Side-chain changes in a minibinder against a Streptomyces DUF6461 protein

The target was a DUF6461 domain-containing protein from Streptomyces.

Target sequence: MINDGLQWLPEVFPLGFTVTFARALAIDDMVTRMGGDPSSLSPLTRVHAEKLELENRDAGPVVRFGEANNWAFAVESWGAVGSRSDVICRVSISTEAVAATVTASATKSLTYAKNGEIFCRFDADVPQFRKGTHSDVLLPHMERAGLMSLETEDVNTRLAMLAVAEAAFDLTLPRNLVARGELVGTRLAG

Starting minibinder sequence: MTREEEIEALLEELIYVVINGDKGDPEVRKAIPDIMFELTDLVDDDDFADLMNFYKKIIIYIKYN

All structures, and all judgments of whether binding rose, fell or held, were computed rather than measured.

The first candidate carried p.Asp45Phe, which was predicted to strengthen binding greatly over the starting design. In the binder's third helix, Asp45 had rested against target Ser85 and made a backbone hydrogen bond to target Arg121. Phenylalanine kept that bond and lay against the target's Ile118, Arg121, Lys131 and Gly132. Arginine and lysine have long hydrocarbon stems beneath their charged tips, so this patch probably suited a broad nonpolar ring better than a short acid. Although a salt bridge between binder Lys63 and target Glu153 disappeared, the mutation was carried forward.

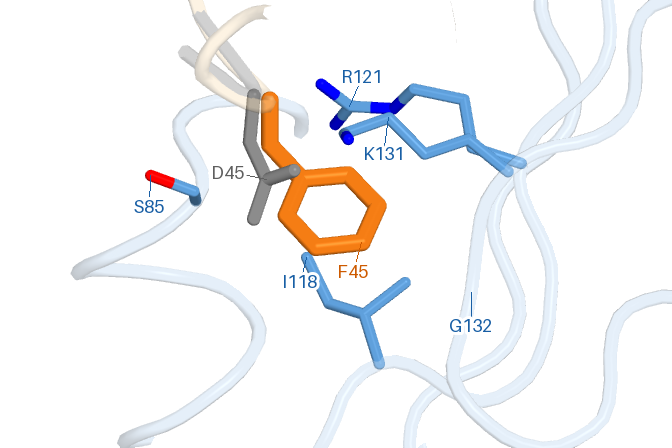
The p.Asp45Phe mutation, with the old side chain in gray, the new one in orange, and target Ser85, Ile118, Arg121, Lys131 and Gly132 in blue. Here and below, any dashes link polar atoms that lie close in one sampled model; some don't hold up in repeat predictions, and the text doesn't count them.

With p.Asp46His + p.Met52Arg in the next candidate, the best design so far was expected to remain by far the better binder. Binder Asp46 had hydrogen-bonded to target Ser85, while binder Met52 had nestled among target Asp123, Val126 and Phe129. The candidate could not be placed reliably on the target and was dropped. Forcing a charge against valine and phenylalanine may have been costly, as may losing the serine bonds, but the effects could not be separated.

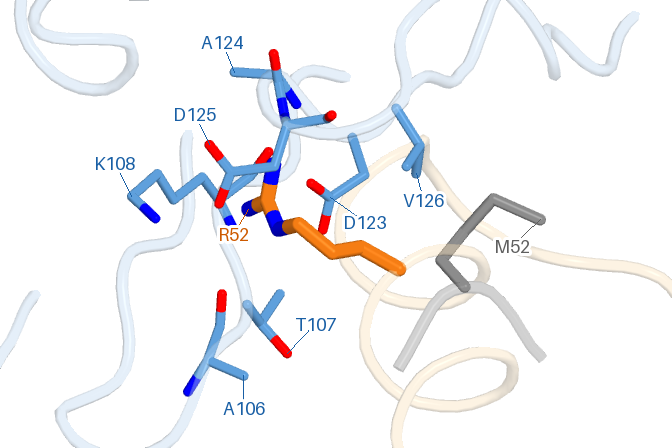
The p.Met52Arg mutation laid onto the earlier design's pose, near target residues including Thr107, Asp123, Asp125 and Val126.

When p.Tyr55Trp was evaluated, the candidate was predicted to bind more weakly than the best design so far. Tyr55, in the binder's third helix, had leaned on target Val126 and Phe129, and tryptophan touched the same residues. The contacts therefore did not explain the loss, though the bulkier ring may have fitted less well. Tyrosine stayed.

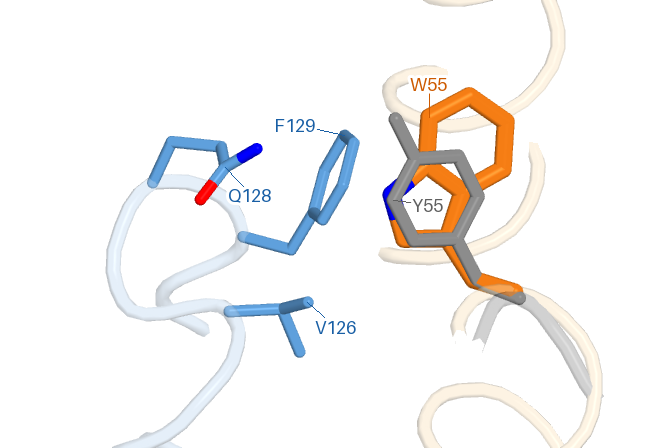
The p.Tyr55Trp mutation beside target Val126, Gln128 and Phe129.

The binder was next changed by p.Phe48Met, and modelled binding was impaired. From the third helix, Phe48 had spanned the target's Arg121, Phe122, Phe129 and Lys131, whereas methionine reached only Lys131. Binder Asp41 also lost its backbone hydrogen bond to that lysine, and a new salt bridge from binder Asp46 to target Arg121 did not compensate. A slim, flexible chain apparently could not replace the ring's flat surface, and phenylalanine was retained.

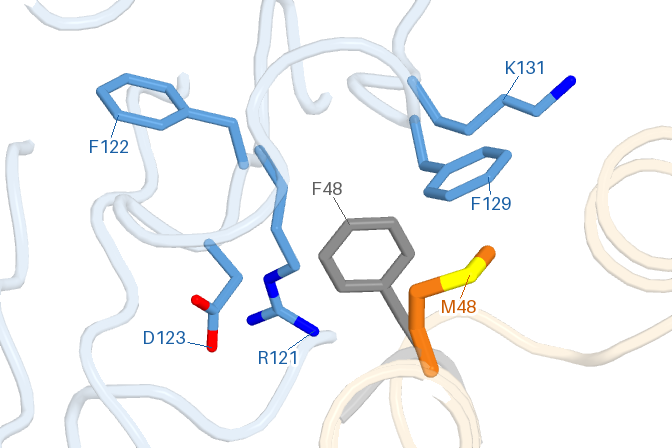
The p.Phe48Met mutation among target Arg121, Phe122, Asp123, Phe129 and Lys131.

The computed verdict on p.Thr40Glu + p.Lys56Ile was much worse binding. Thr40, in the binder's second helix, had touched target Phe129 and made a backbone hydrogen bond to target Lys131. Binder Lys56 had formed salt bridges with the target's Asp123 and Asp125, hydrogen-bonded to its Ala106 backbone and lain along its Asp125 and Val126. No trustworthy arrangement of the new complex emerged, and both mutations were discarded. Isoleucine cannot supply lysine's polar interactions, which was a plausible cause, although the glutamate may also have contributed.

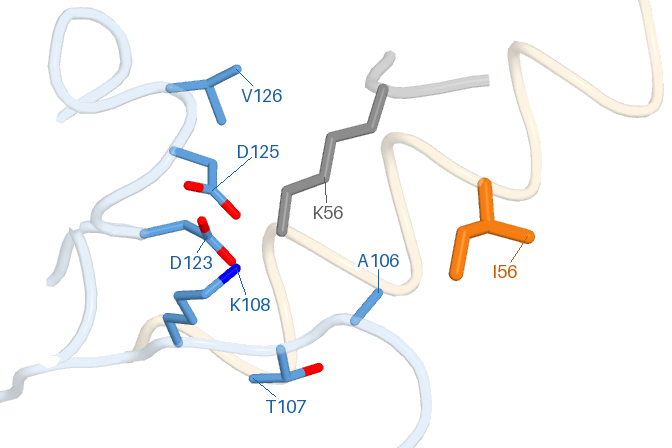
The p.Lys56Ile mutation superimposed on the earlier design's pose, near target residues including Ala106, Asp123, Asp125 and Val126.

What p.Ile59Arg did to predicted binding was strengthen it. Ile59, further along the binder's third helix, had made no lasting contact with the target. Arginine reached the backbone of target Asp125 and formed a hydrogen bond. Its length and polar tip probably let it bridge a gap that isoleucine could not, and this candidate became the best design so far.

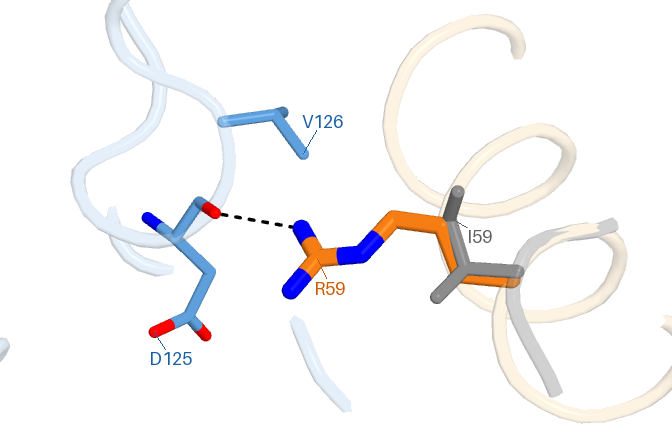
The p.Ile59Arg mutation beside target Asp125 and Val126.

A candidate with p.Val18Ala was expected to roughly match the best design so far. Position 18 lay in the binder's first helix, and neither side chain engaged the target in a sustained way. Trimming it evidently removed nothing the interface relied on, and the mutation was not kept.

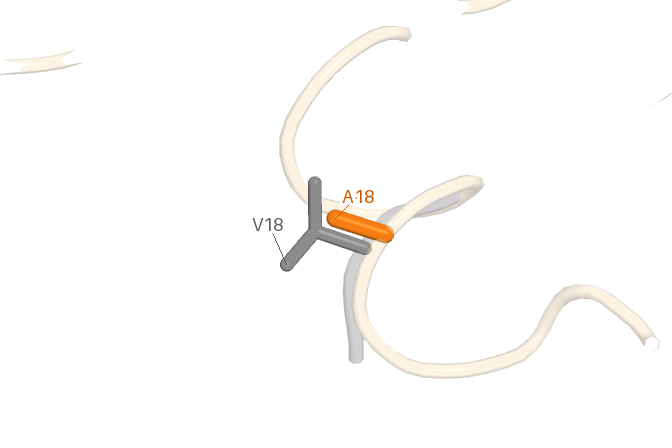
The p.Val18Ala mutation, with no target residue near enough to be drawn.

On evaluation, p.Leu11Lys + p.Thr40Val gave a candidate predicted to bind about as strongly as the best design so far. Position 11, in the binder's first helix, stayed out of the interface. Binder Val40 preserved the contact with target Phe129 and the backbone hydrogen bond to target Lys131, and also pressed against that lysine. Meanwhile binder Phe37 lost touch with target Gln128, and binder Asp41 lost its backbone bond to target Lys131. Valine resembles threonine in shape, so the result suggested that the hydroxyl at position 40 was dispensable. Neither mutation was adopted.

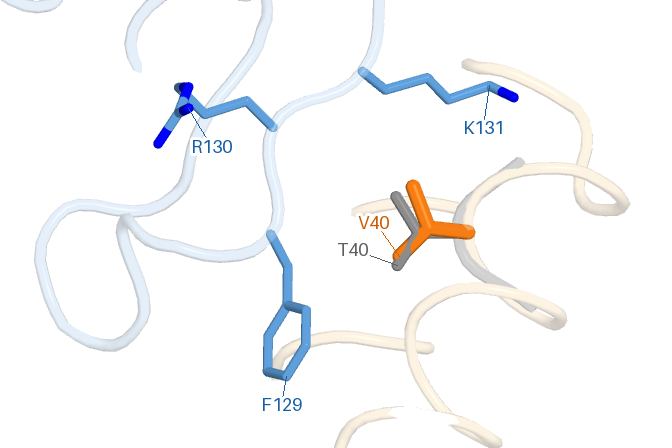
The p.Thr40Val mutation next to target Phe129, Arg130 and Lys131.

The binder was then altered by p.Phe45Tyr + p.Asn53Ala, and a decline in predicted binding followed. Binder Tyr45 still met target Ile118, Lys131 and Gly132 and kept the backbone bond to target Arg121, but no longer lay against that arginine, which formed a salt bridge with binder Asp46. Alanine at binder position 53 removed a hydrogen bond to target Thr107. Either the altered ring packing or the missing bond could have been responsible, and the pair was set aside.

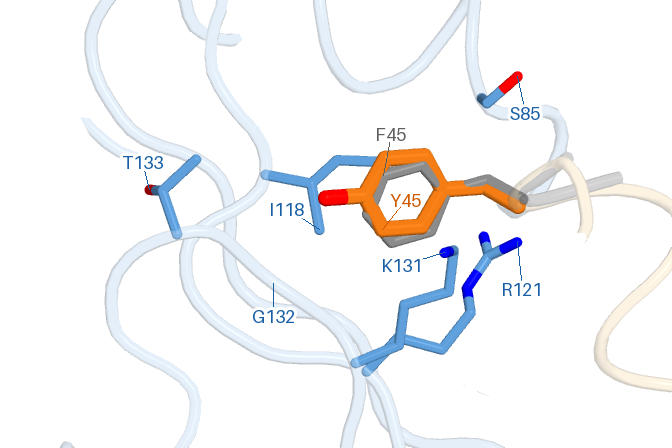
The p.Phe45Tyr mutation among target residues including Ile118, Arg121, Lys131 and Gly132.

For p.Met52Thr + p.Asn53Lys, the verdict was a steep fall in computed binding. These neighbours in the binder's third helix had supplied, respectively, the packing against target Asp123, Val126 and Phe129 and the hydrogen bond to target Thr107. The candidate's position on the target was too uncertain for new contacts to be read, and it was dropped. Threonine is shorter than methionine and less favorable in a helix, while lysine is longer than asparagine and charged, so either might have disrupted the fit.

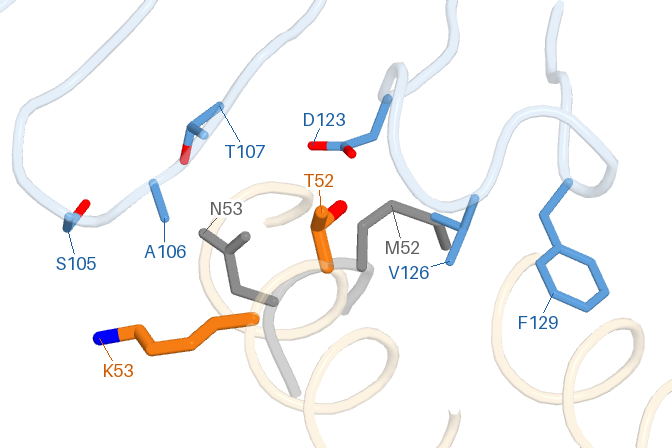
The p.Met52Thr + p.Asn53Lys mutations near target residues including Thr107, Asp123, Val126 and Phe129.

The effect of p.Lys57Gly + p.Ile62Leu was to strengthen modelled binding. Both positions lay in the binder's third helix, and neither held a steady contact with the target before or after. The contacts offered no explanation, and neither mutation could be credited alone. Both joined Phe45 and Arg59 in the best design so far.

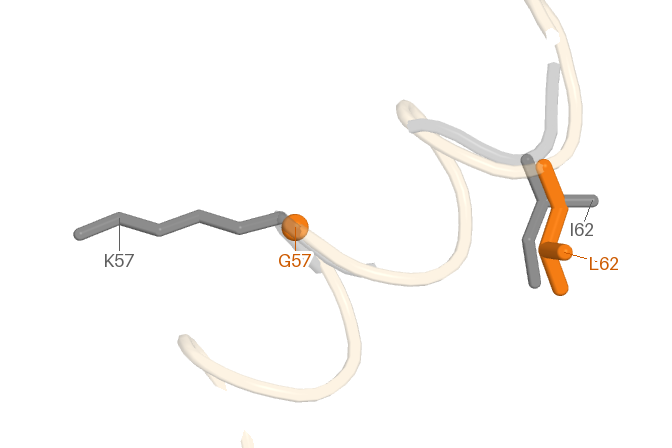
The p.Lys57Gly + p.Ile62Leu mutations, with no target residue close enough to appear.

Against a candidate bearing p.Met36Ala + p.Phe45Asp, the best design so far was predicted to be much the stronger binder. In the binder's second helix, Ala36 still touched target Phe129, as methionine had. Returning binder position 45 to aspartate traded the ring's packing against target Ile118, Arg121, Lys131 and Gly132 for contact with target Ser85 and a salt bridge to Lys131. Binder Asp41 also lost its backbone bond to that lysine. Given the first candidate's result, removing the ring probably explained much of the loss, though the smaller residue at 36 may have added to it. The pair was rejected.

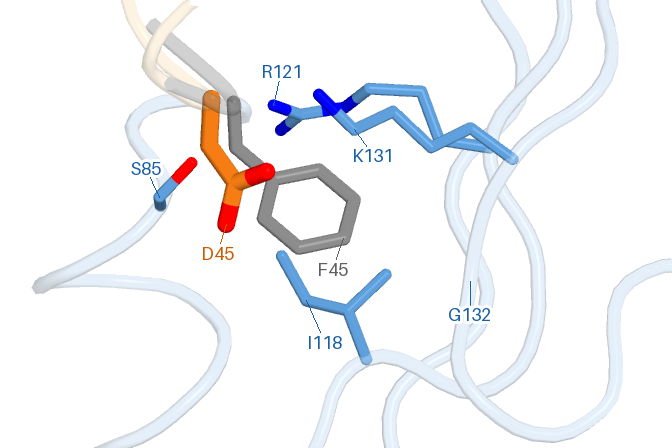
The p.Phe45Asp mutation with target Ser85, Ile118, Arg121, Lys131 and Gly132.

Evaluated next, p.Asp46Thr gave weaker predicted binding than the best design so far. Binder Asp46 had hydrogen-bonded to both the side chain and the backbone of target Ser85, whereas threonine only grazed that serine. Those bonds seemed to be worth more than any relief from repulsion by the nearby target Asp86. Binder Phe45 also lost contact with target Gly132, and aspartate was kept.

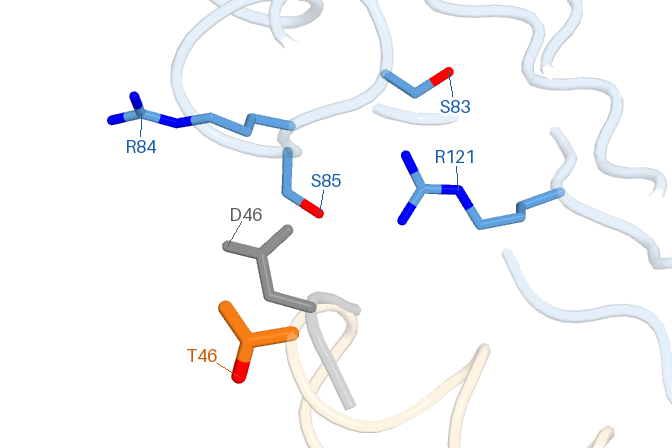
The p.Asp46Thr mutation beside target Ser83, Arg84, Ser85 and Arg121.

Changing the binder by p.Pro33Val + p.Tyr55Leu led to poorer computed binding. Pro33, in the binder's second helix, had only brushed target Phe129, and valine made no persistent contact. Binder Leu55 still met target Phe129 but lost target Val126. Binder Phe48 also parted from Phe129, while binder Lys56 gained packing against target Asp123. Leucine's shorter reach was a plausible cause, although replacing the proline could also have mattered. Neither mutation was retained.

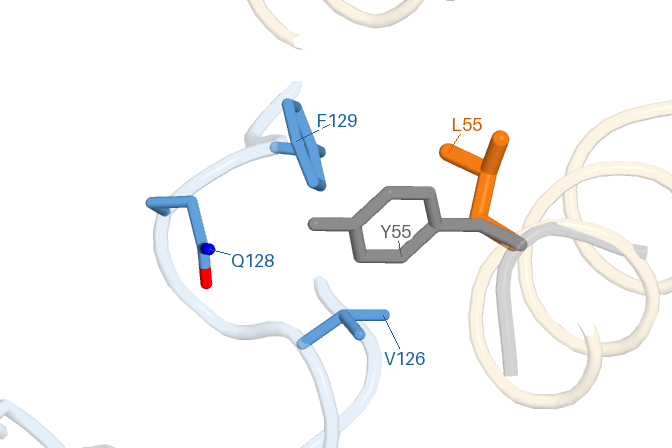
The p.Tyr55Leu mutation facing target Val126, Gln128 and Phe129.

The verdict on p.Tyr55Met was that predicted binding worsened. Like leucine, methionine touched target Phe129 but not Val126, and again binder Phe48 left Phe129 while binder Lys56 settled against target Asp123. Binder Asp46 lost its bond to the backbone of target Ser85, along with its closeness to target Asp86. Together with the tryptophan and leucine candidates, this suggested that the site favored tyrosine's particular shape over hydrophobic bulk alone. The mutation was not kept.

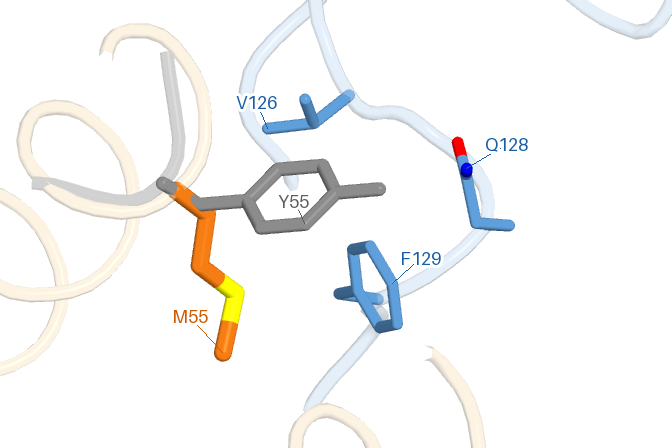
The p.Tyr55Met mutation alongside target Val126, Gln128 and Phe129.

The highest-ranked design of the series carried p.Asp45Phe + p.Lys57Gly + p.Ile59Arg + p.Ile62Leu. It was predicted to bind far better than the starting design, and its interface was modelled with confidence.

Final sequence: MTREEEIEALLEELIYVVINGDKGDPEVRKAIPDIMFELTDLVDFDDFADLMNFYKGIRIYLKYN

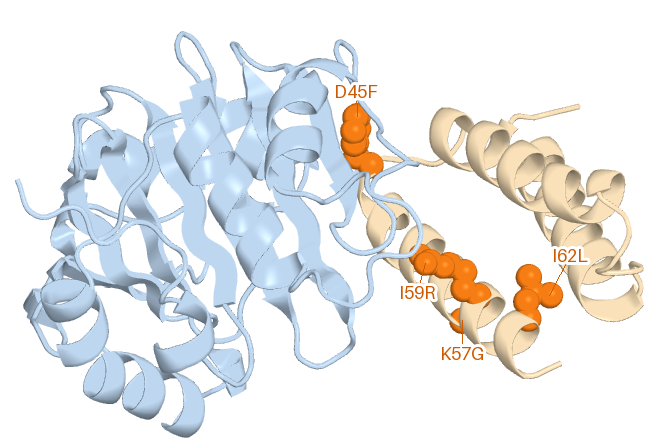
The whole final complex, with the target in pale blue, the binder in pale orange and the side chains that differ from the start as orange spheres.

Overall, the predictions favored a binder whose third helix carried most of the interface. They preferred phenylalanine at positions 45 and 48, against the target surface around Arg121 and Lys131, and tyrosine at 55, which joined Met52 in covering target Val126 and Phe129. Binder Met36, Phe37 and Thr40 added further packing around Phe129, while binder positions 40, 41 and 43 made backbone hydrogen bonds to target Lys131. Around this core, the favored polar residues were Asp46 for target Ser85 and Arg59 for the backbone of target Asp125. Keeping Met52, Asn53 near target Thr107, and Lys56 by target Asp123 and Asp125 also looked advisable, though these were changed only in paired mutations. Gly57 and Leu62 were favored together for no visible reason.

The predictions argued against an acid at binder position 45, threonine at 46, methionine at 48, and a larger or nonaromatic residue at 55. Less certainly, they warned against a charged or short polar residue at 52 and against losing the positive charge at 56. The mutations tried in the first helix, away from the target, brought no predicted gain.